Student: The target is a DUF1801 domain-containing protein from a Chitinophagales bacterium: MNDLDVFFHDLPRGEKEIALRLRELVLAAAPDFEEKFSYGVPYYFRHSRITCIWPASAPGGPKRGVFIGICRGHLMSNTQGLIEMGNRMQFGLIRYYDVKEIKAEPLMEILQEAIMVDDEIFRAKKIRNRSAGKRR

The starting minibinder is: DLEEILEKMSIEEIKELYKEIYEFAKSGPTPDDIKFLLKVLRLIEIYYGGIPNTEEEEELYEILTKKLKKSQ

This is the structural model for those sequences.
């Protein structure tokens, strides 16, 4: 059992069900996500970090429950109305206090959009690097 | 307060802070220094996430966490 499996299985009961369901949905959104620790919690990467699962028991977490973080929340359409930006500049979050609150379809739409945003940022950066290299 | 200070910083000031933390991490910080830096890095990620982010910055938190574990 790897360190991430231990992290999820050691969570307090009130957080564990939520976090495991979120993990299942995140991994379903992209089978090629790299799952690794960042800031002491599970993060999910493709070209860059995309989303994270942050339980209350982890440092910096909510007072209770779990949030799923959208690292570039400021670039999301948020047509579902689920992403809470507050006064944060980029990081947005969706708070869950019970596993029954997780609506799979709208969350999957958000995760798929976040993956597309990551792809678009990567392509834009690749184009700029090619142009800068040719002119220097 | 730390949260208030970070909230008022510009993106360029946050980028410079990351550089300072990275260099300080190489200088052999005490365990108490490391605990403070880990708190700062978490707050920056939650508040600013995505702007000051490089591969080195993504690794910095885990590097410091490993250093703290070895010192304890």
């Amino acid at each position: 059992m790897n360190d991430l499996d231990v992290f999820f299985h050691d969570l307090p009961r009130g957080e564990k069900e939520i976090a495991l369901r979120l993990r299942e949905l995140v991994l379903a959104a992209a089978p090629d996500f790299e799952e690794k620790f960042s800031y002491g919690v599970p993060y999910y990467f493709r070209h860059s970090r995309i989303t994270c699962i942050w339980p209350a028991s982890a440092p910096g977490g909510p007072k209770r429950g779990v949030f799923i973080g959208i690292c570039r929340g400021h670039l999301m359409s948020n047509t579902q109305g689920l992403i809470e930006m507050g006064n944060r500049m980029q990081f947005g979050l969706i708070r869950y206090y019970d596993v029954k609150e997780i609506k799979a379809e709208p969350l999957m739409e958000i995760l798929q959009e976040a993956i597309m945003v990551d792809d678009e940022i990567f392509r834009a950066k690749k184009i700029r690097n090619r142009s800068a290299g040719k002119r220097r | 307060d730390l949260e208030e200070i970070l909230e008022k910083m510009s993106i360029e000031e946050i980028k410079e802070l990351y550089k300072e933390i990275y260099e300080f991490a190489k200088s052999g910080p005490t365990p108490d220094d490391i605990k403070f830096l880990l708190k700062v890095l978490r707050l920056i990620e939650i508040y600013y996430g995505g702007i000051p982010n490089t591969e080195e910055e993504e690794e910095l938190y885990e590097i410091l966490t490993k250093k703290l574990k070895k010192s304890q």

Tutor: All structures and binding outcomes here are computed predictions, not measurements.

Student: Is binding gained or reduced with the binder mutations Ile11 to Tyr, Thr54 to Glu and Glu57 to Leu?

Tutor: Gained, by prediction, so this mutant becomes the running best. On binder helix 4, Thr54 had no lasting contact, whereas Glu54 forms salt bridges with target Arg49 and Arg72. Leu57 rests against target Tyr39, which Glu57 only grazed. Position 11 stays unengaged. Charge pairing and hydrophobic packing may both help.

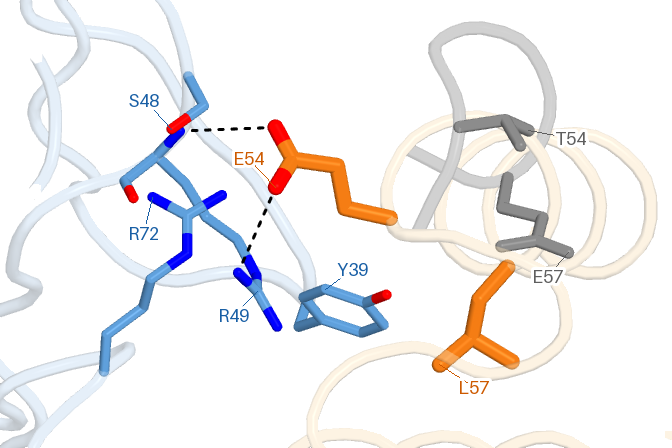
Thr54 to Glu and Glu57 to Leu, old side chains gray and new orange, with target Tyr39, Ser48, Arg49 and Arg72 in blue. Only one of the repeated predictions is pictured each time, with dashes for its possible hydrogen bonds; the text counts only contacts that most of the models share.

Student: Is the mutant with Leu41 to Arg, Tyr47 to Asn and Glu54 to Gln a weaker or stronger partner?

Tutor: Far weaker, the prediction suggests, so we drop it. It has no reliable placement. Neutral Gln54 cannot keep the salt bridges, Asn47 lacks the ring that lay against target Arg88, and Arg41 puts a charge where leucine brushed target Tyr39. Any of these could hurt.

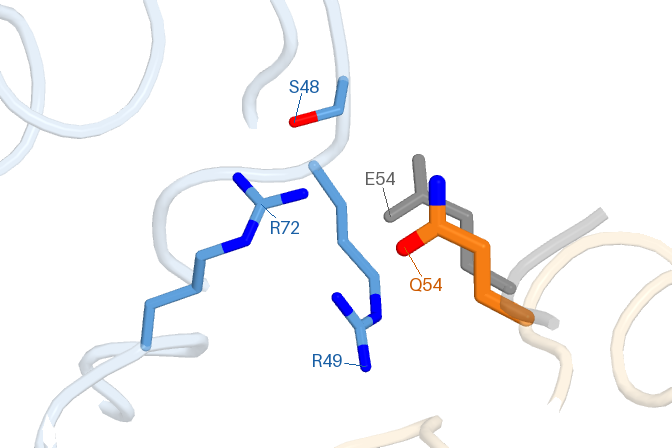
Glu54 to Gln, overlaid on the earlier design's pose, with target Ser48, Arg49 and Arg72.

Student: Will the target be bound less tightly after Glu45 to Lys and Ile46 to Val?

Tutor: Yes, far less tightly, as modelled, and the pose is uncertain. In the running best, Glu45 on helix 3 hydrogen-bonds to target Tyr43 and pairs with target Arg49, which would probably repel lysine. Valine also shortens the side chain that meets target Trp54.

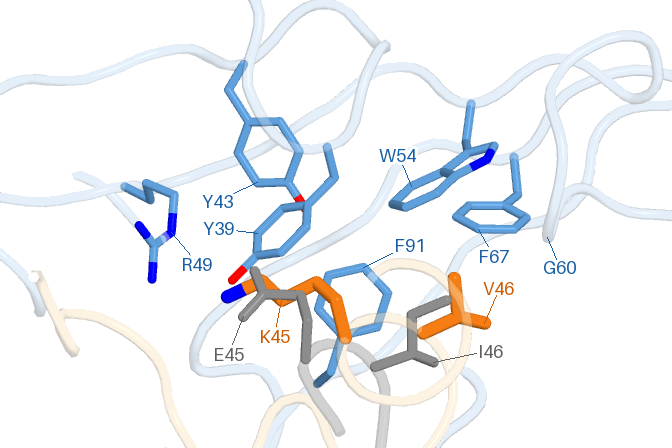
Glu45 to Lys and Ile46 to Val, with target Tyr43, Arg49 and Trp54.

Student: Suppose Ile46 to Tyr and Tyr48 to Lys are introduced. What happens to binding?

Tutor: Little change is predicted, so the running best stands. Tyr46 trades target Trp54 for Phe67, Leu93 and Arg88, hydrogen-bonding to the arginine, so a large ring seems to fit. Lys48 lies against target Met89, as tyrosine did.

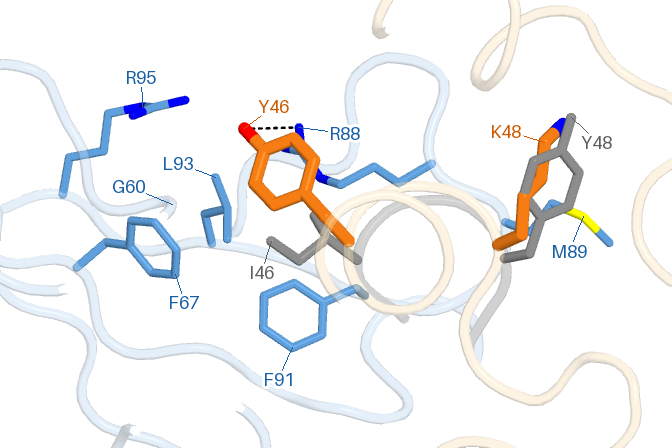
Ile46 to Tyr and Tyr48 to Lys, with target Phe67, Arg88, Met89 and Leu93.

Student: Is binding gained or reduced with Ile46 to Met and Glu54 to Leu?

Tutor: Greatly reduced in the prediction, with no dependable pose. Leucine cannot pair with target Arg49 and Arg72, a plausible cause, though methionine might also suit target Trp54 less than isoleucine does.

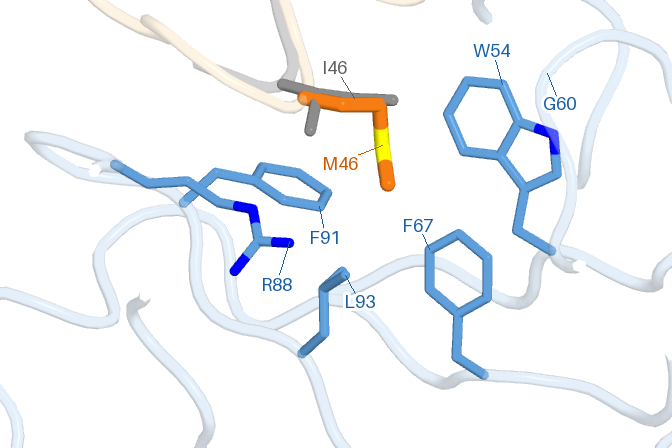
Ile46 to Met, with target Trp54, Gly60, Phe67 and Phe91.

Student: Do Glu45 to Phe and Tyr48 to His make a weaker or stronger partner?

Tutor: A much weaker one is expected, and its placement is unresolved. Phenylalanine offers neither the hydrogen bond to target Tyr43 nor a charge for target Arg49. Histidine may also cover target Met89 less well.

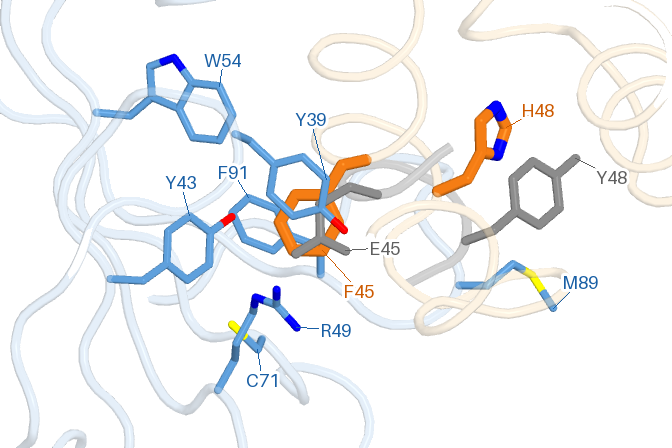
Glu45 to Phe and Tyr48 to His, with target Tyr43, Arg49 and Met89.

Student: Will the target be held less tightly after Lys39 to Glu and Tyr61 to Phe?

Tutor: No, more tightly, by prediction, and both mutations are kept. Phe61 still sits against target Tyr39, so the hydroxyl seems dispensable, while binder position 39 has no stable contact either way. Binder Arg42 gains a hydrogen bond to the target backbone and Glu54 loses one, so the contacts don't clearly explain the gain.

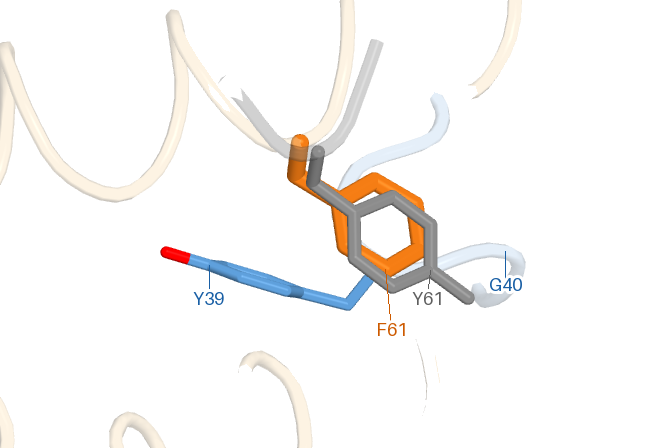
Tyr61 to Phe, with target Tyr39 and Gly40.

Student: Suppose we introduce Glu45 to Trp, Ile46 to Leu and Glu54 to Thr. What happens?

Tutor: Predicted binding weakens sharply. Trp45 nestles among the target's aromatic rings and still hydrogen-bonds to its Tyr43, and Leu46 keeps target Trp54. But positions 45 and 54 lose their salt bridges. Binder Glu58 picks up target Arg49, apparently without making up the difference.

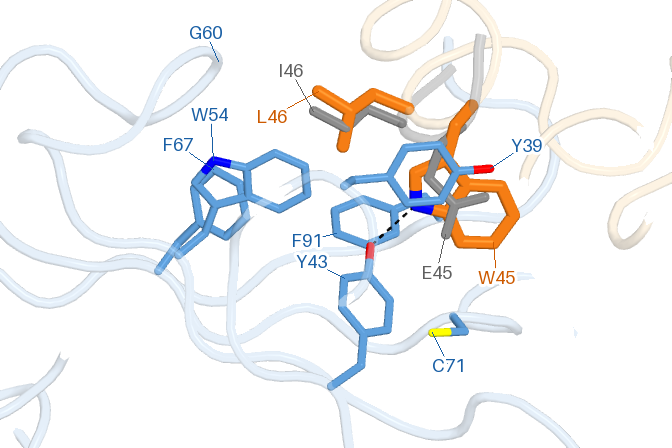
Glu45 to Trp and Ile46 to Leu, with target Tyr39, Tyr43, Trp54 and Phe91.

Student: Is binding gained or reduced with Glu45 to Tyr and Gly50 to Tyr?

Tutor: Much reduced, as computed, leaving no trustworthy pose. Target Arg49 again loses an acidic partner, and a bulky ring may strain the binder loop where glycine only skimmed that arginine.

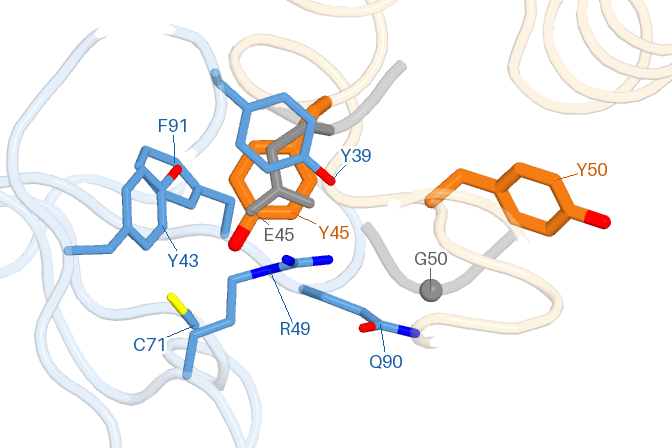
Glu45 to Tyr and Gly50 to Tyr, with target Tyr43, Arg49 and Gln90.

Student: Is the mutant with Glu7 to Arg, Glu45 to Thr and Glu54 to Thr weaker or stronger?

Tutor: Far weaker in predicted binding, and it cannot be placed reliably. Glu7 on helix 1 hardly reached target Asn87, so losing both glutamates that pair with target Arg49 is the likelier cause.

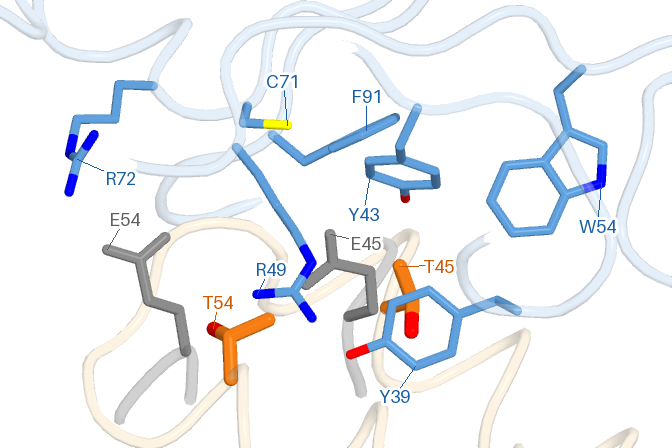
Glu45 to Thr and Glu54 to Thr, with target Tyr43, Arg49 and Arg72.

Student: Will the target be bound less tightly after Ile5 to Glu and Leu6 to Ile?

Tutor: No, more tightly, as modelled, making this the running best. Neither helix 1 position has a persistent target contact before or after, so the contacts leave this unexplained.

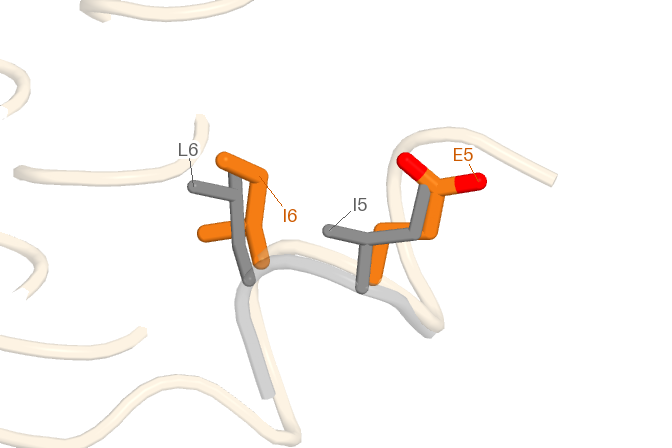
Ile5 to Glu and Leu6 to Ile, with no target residue near enough to draw.

Student: Suppose Arg42 to Met and Tyr47 to Asp are made. How does binding respond?

Tutor: It is expected to fall steeply. Met42 keeps arginine's contacts with target Tyr39, Trp54 and Pro59. Asp47, however, loses tyrosine's packing against target Arg88 and its backbone hydrogen bond with target Met89, while binder Glu7 lets go of target Asn87. Even beside an arginine, an acid seems a poor substitute for this ring.

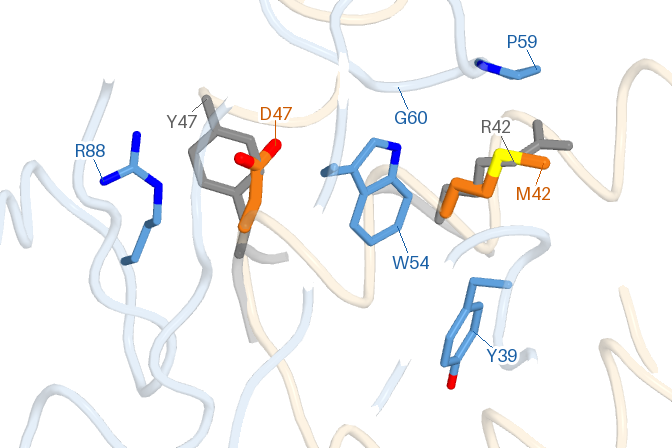
Arg42 to Met and Tyr47 to Asp, with target Tyr39, Trp54, Pro59 and Arg88.

Student: Is binding gained or reduced with Glu45 to Arg, Tyr47 to Val and Phe61 to Val?

Tutor: Severely reduced, by prediction, with no settled pose. Arg45 would bring like charge to target Arg49, and the valines remove rings that leaned on target Arg88 and Tyr39. Their effects can't be separated.

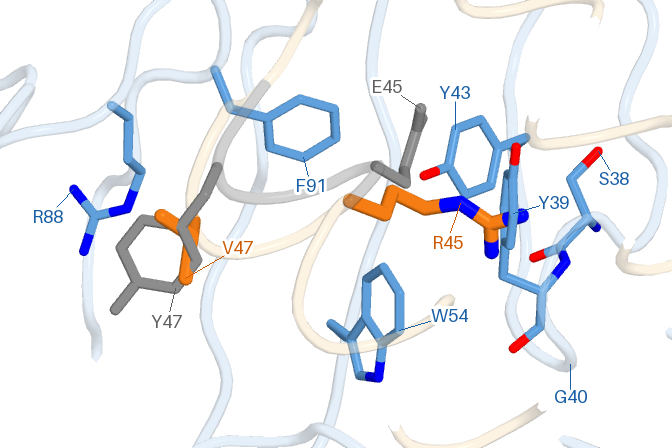
Glu45 to Arg and Tyr47 to Val, overlaid on the earlier design's pose, with target Tyr39, Tyr43 and Arg88.

Student: Do Glu54 to Thr and Phe61 to Tyr make a weaker or stronger partner?

Tutor: Much weaker, the prediction indicates. Thr54 still touches target Arg49 but loses the salt bridge. Tyr61 stays against target Tyr39 and adds a hydrogen bond to its backbone. That points toward the missing charge, although reversing the earlier mutation at 61 may contribute.

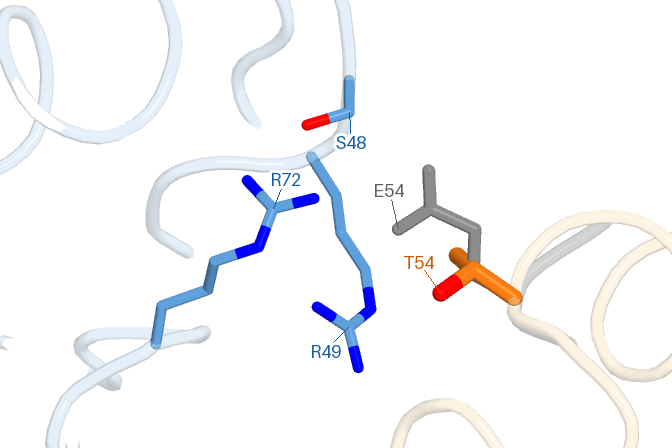
Glu54 to Thr, with target Ser48, Arg49 and Arg72.

Student: Will the target be held less tightly after Arg42 to Ala and Ser71 to Lys?

Tutor: No, tighter binding is predicted, and both carry forward. Ala42 gives up target Tyr39 but keeps Trp54 and Pro59. Binder Glu39 now meets target Pro59 and hydrogen-bonds to the backbone of neighbouring Gly60, which binder Leu43 also touches. A smaller side chain may let helix 3 settle against this loop, though Lys71, which like serine makes no lasting contact, could act indirectly.

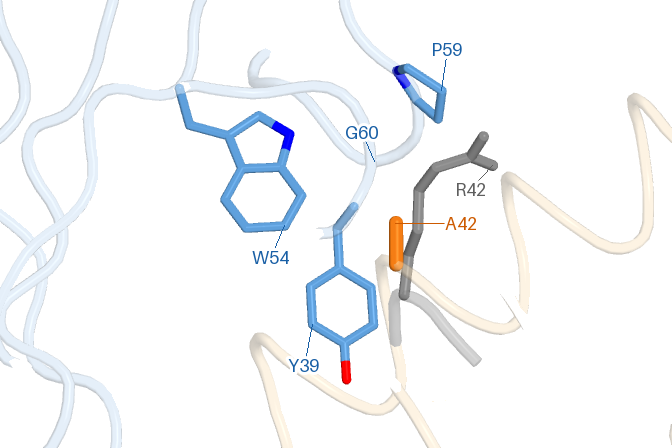
Arg42 to Ala, with target Tyr39, Trp54, Pro59 and Gly60.

Student: Suppose we add Ser10 to Gly, Ile21 to Val and Tyr48 to Thr. What happens?

Tutor: Computed binding improves, giving a new running best. Thr48 keeps the contact with target Met89, which binder Tyr11 now joins and Gly10 brushes. Position 21 remains out of contact. Removing the bulky ring may make room around Met89, but contacts elsewhere come and go too, so no single mutation earns the credit.

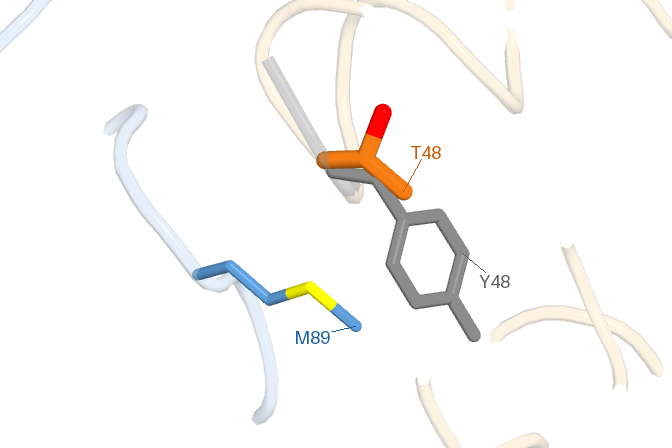
Tyr48 to Thr, with target Met89.

Student: Is binding gained or reduced with Asp1 to Asn, Tyr11 to Phe and Ile46 to Thr?

Tutor: Greatly reduced, as modelled. Asn1 loses the salt bridge to target Lys63, while Phe11 stays on target Met89. Thr46 keeps target Trp54 but exchanges Gly60 and Phe67 for Phe91. A small polar residue in this hydrophobic patch may be costly, as may the lost charge.

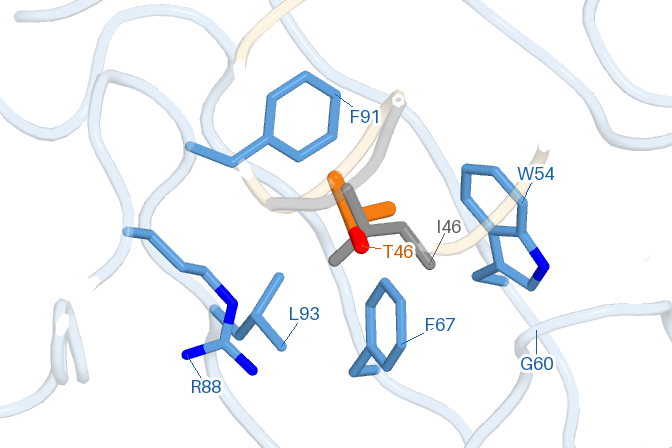
Ile46 to Thr, with target Trp54, Gly60, Phe67 and Phe91.

Student: Is the mutant with Tyr11 to Leu and Glu45 to Gln a weaker or stronger partner?

Tutor: Far weaker, by prediction. Leu11 still meets target Met89. Gln45 keeps the hydrogen bond to target Tyr43 but loses the target's Arg49, Trp54 and Phe91. Since glutamine is nearly glutamate's shape, the charge probably matters, though Leu11 may share the blame.

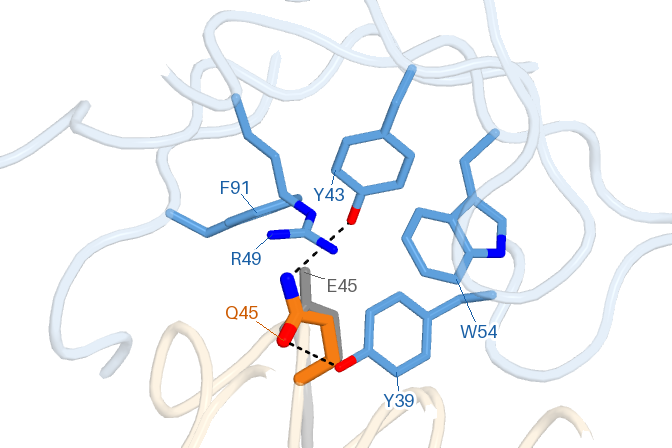
Glu45 to Gln, with target Tyr39, Tyr43, Arg49, Trp54 and Phe91.

Student: Which design is best overall?

Tutor: The running best that gained Gly10, Val21 and Thr48. It is predicted to bind far better than the start, with a confidently modelled interface: DLEEEIEKMGYEEIKELYKEVYEFAKSGPTPDDIKFLLEVLALIEIYTGGIPNEEELEELFEILTKKLKKKQ

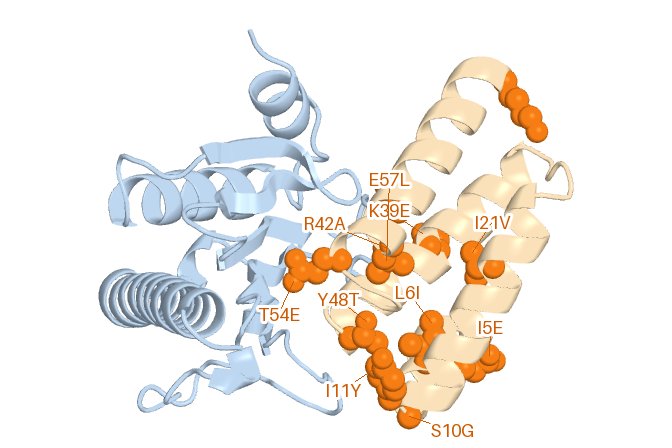
The whole final complex, target pale blue and binder pale orange, with side chains that differ from the start as orange spheres.

Student: What does this target want from a binder?

Tutor: The predictions favor glutamates at binder positions 45 and 54, both paired with target Arg49. Around them, they favor a sizeable, mostly hydrophobic residue at 46 near target Trp54 and Phe67, tyrosine at 47 against target Arg88, and Leu57 and Phe61 against target Tyr39. Small residues appear to suit 42, beside target Pro59, and the more tolerant 48, beside target Met89. An acid at position 1 may help by pairing with target Lys63.

These are inferences, since the mutations all come in groups. Still, the predictions argue against shrinking Tyr47, putting a small polar residue at 46 and, most consistently, giving up the negative charge at 45 or 54.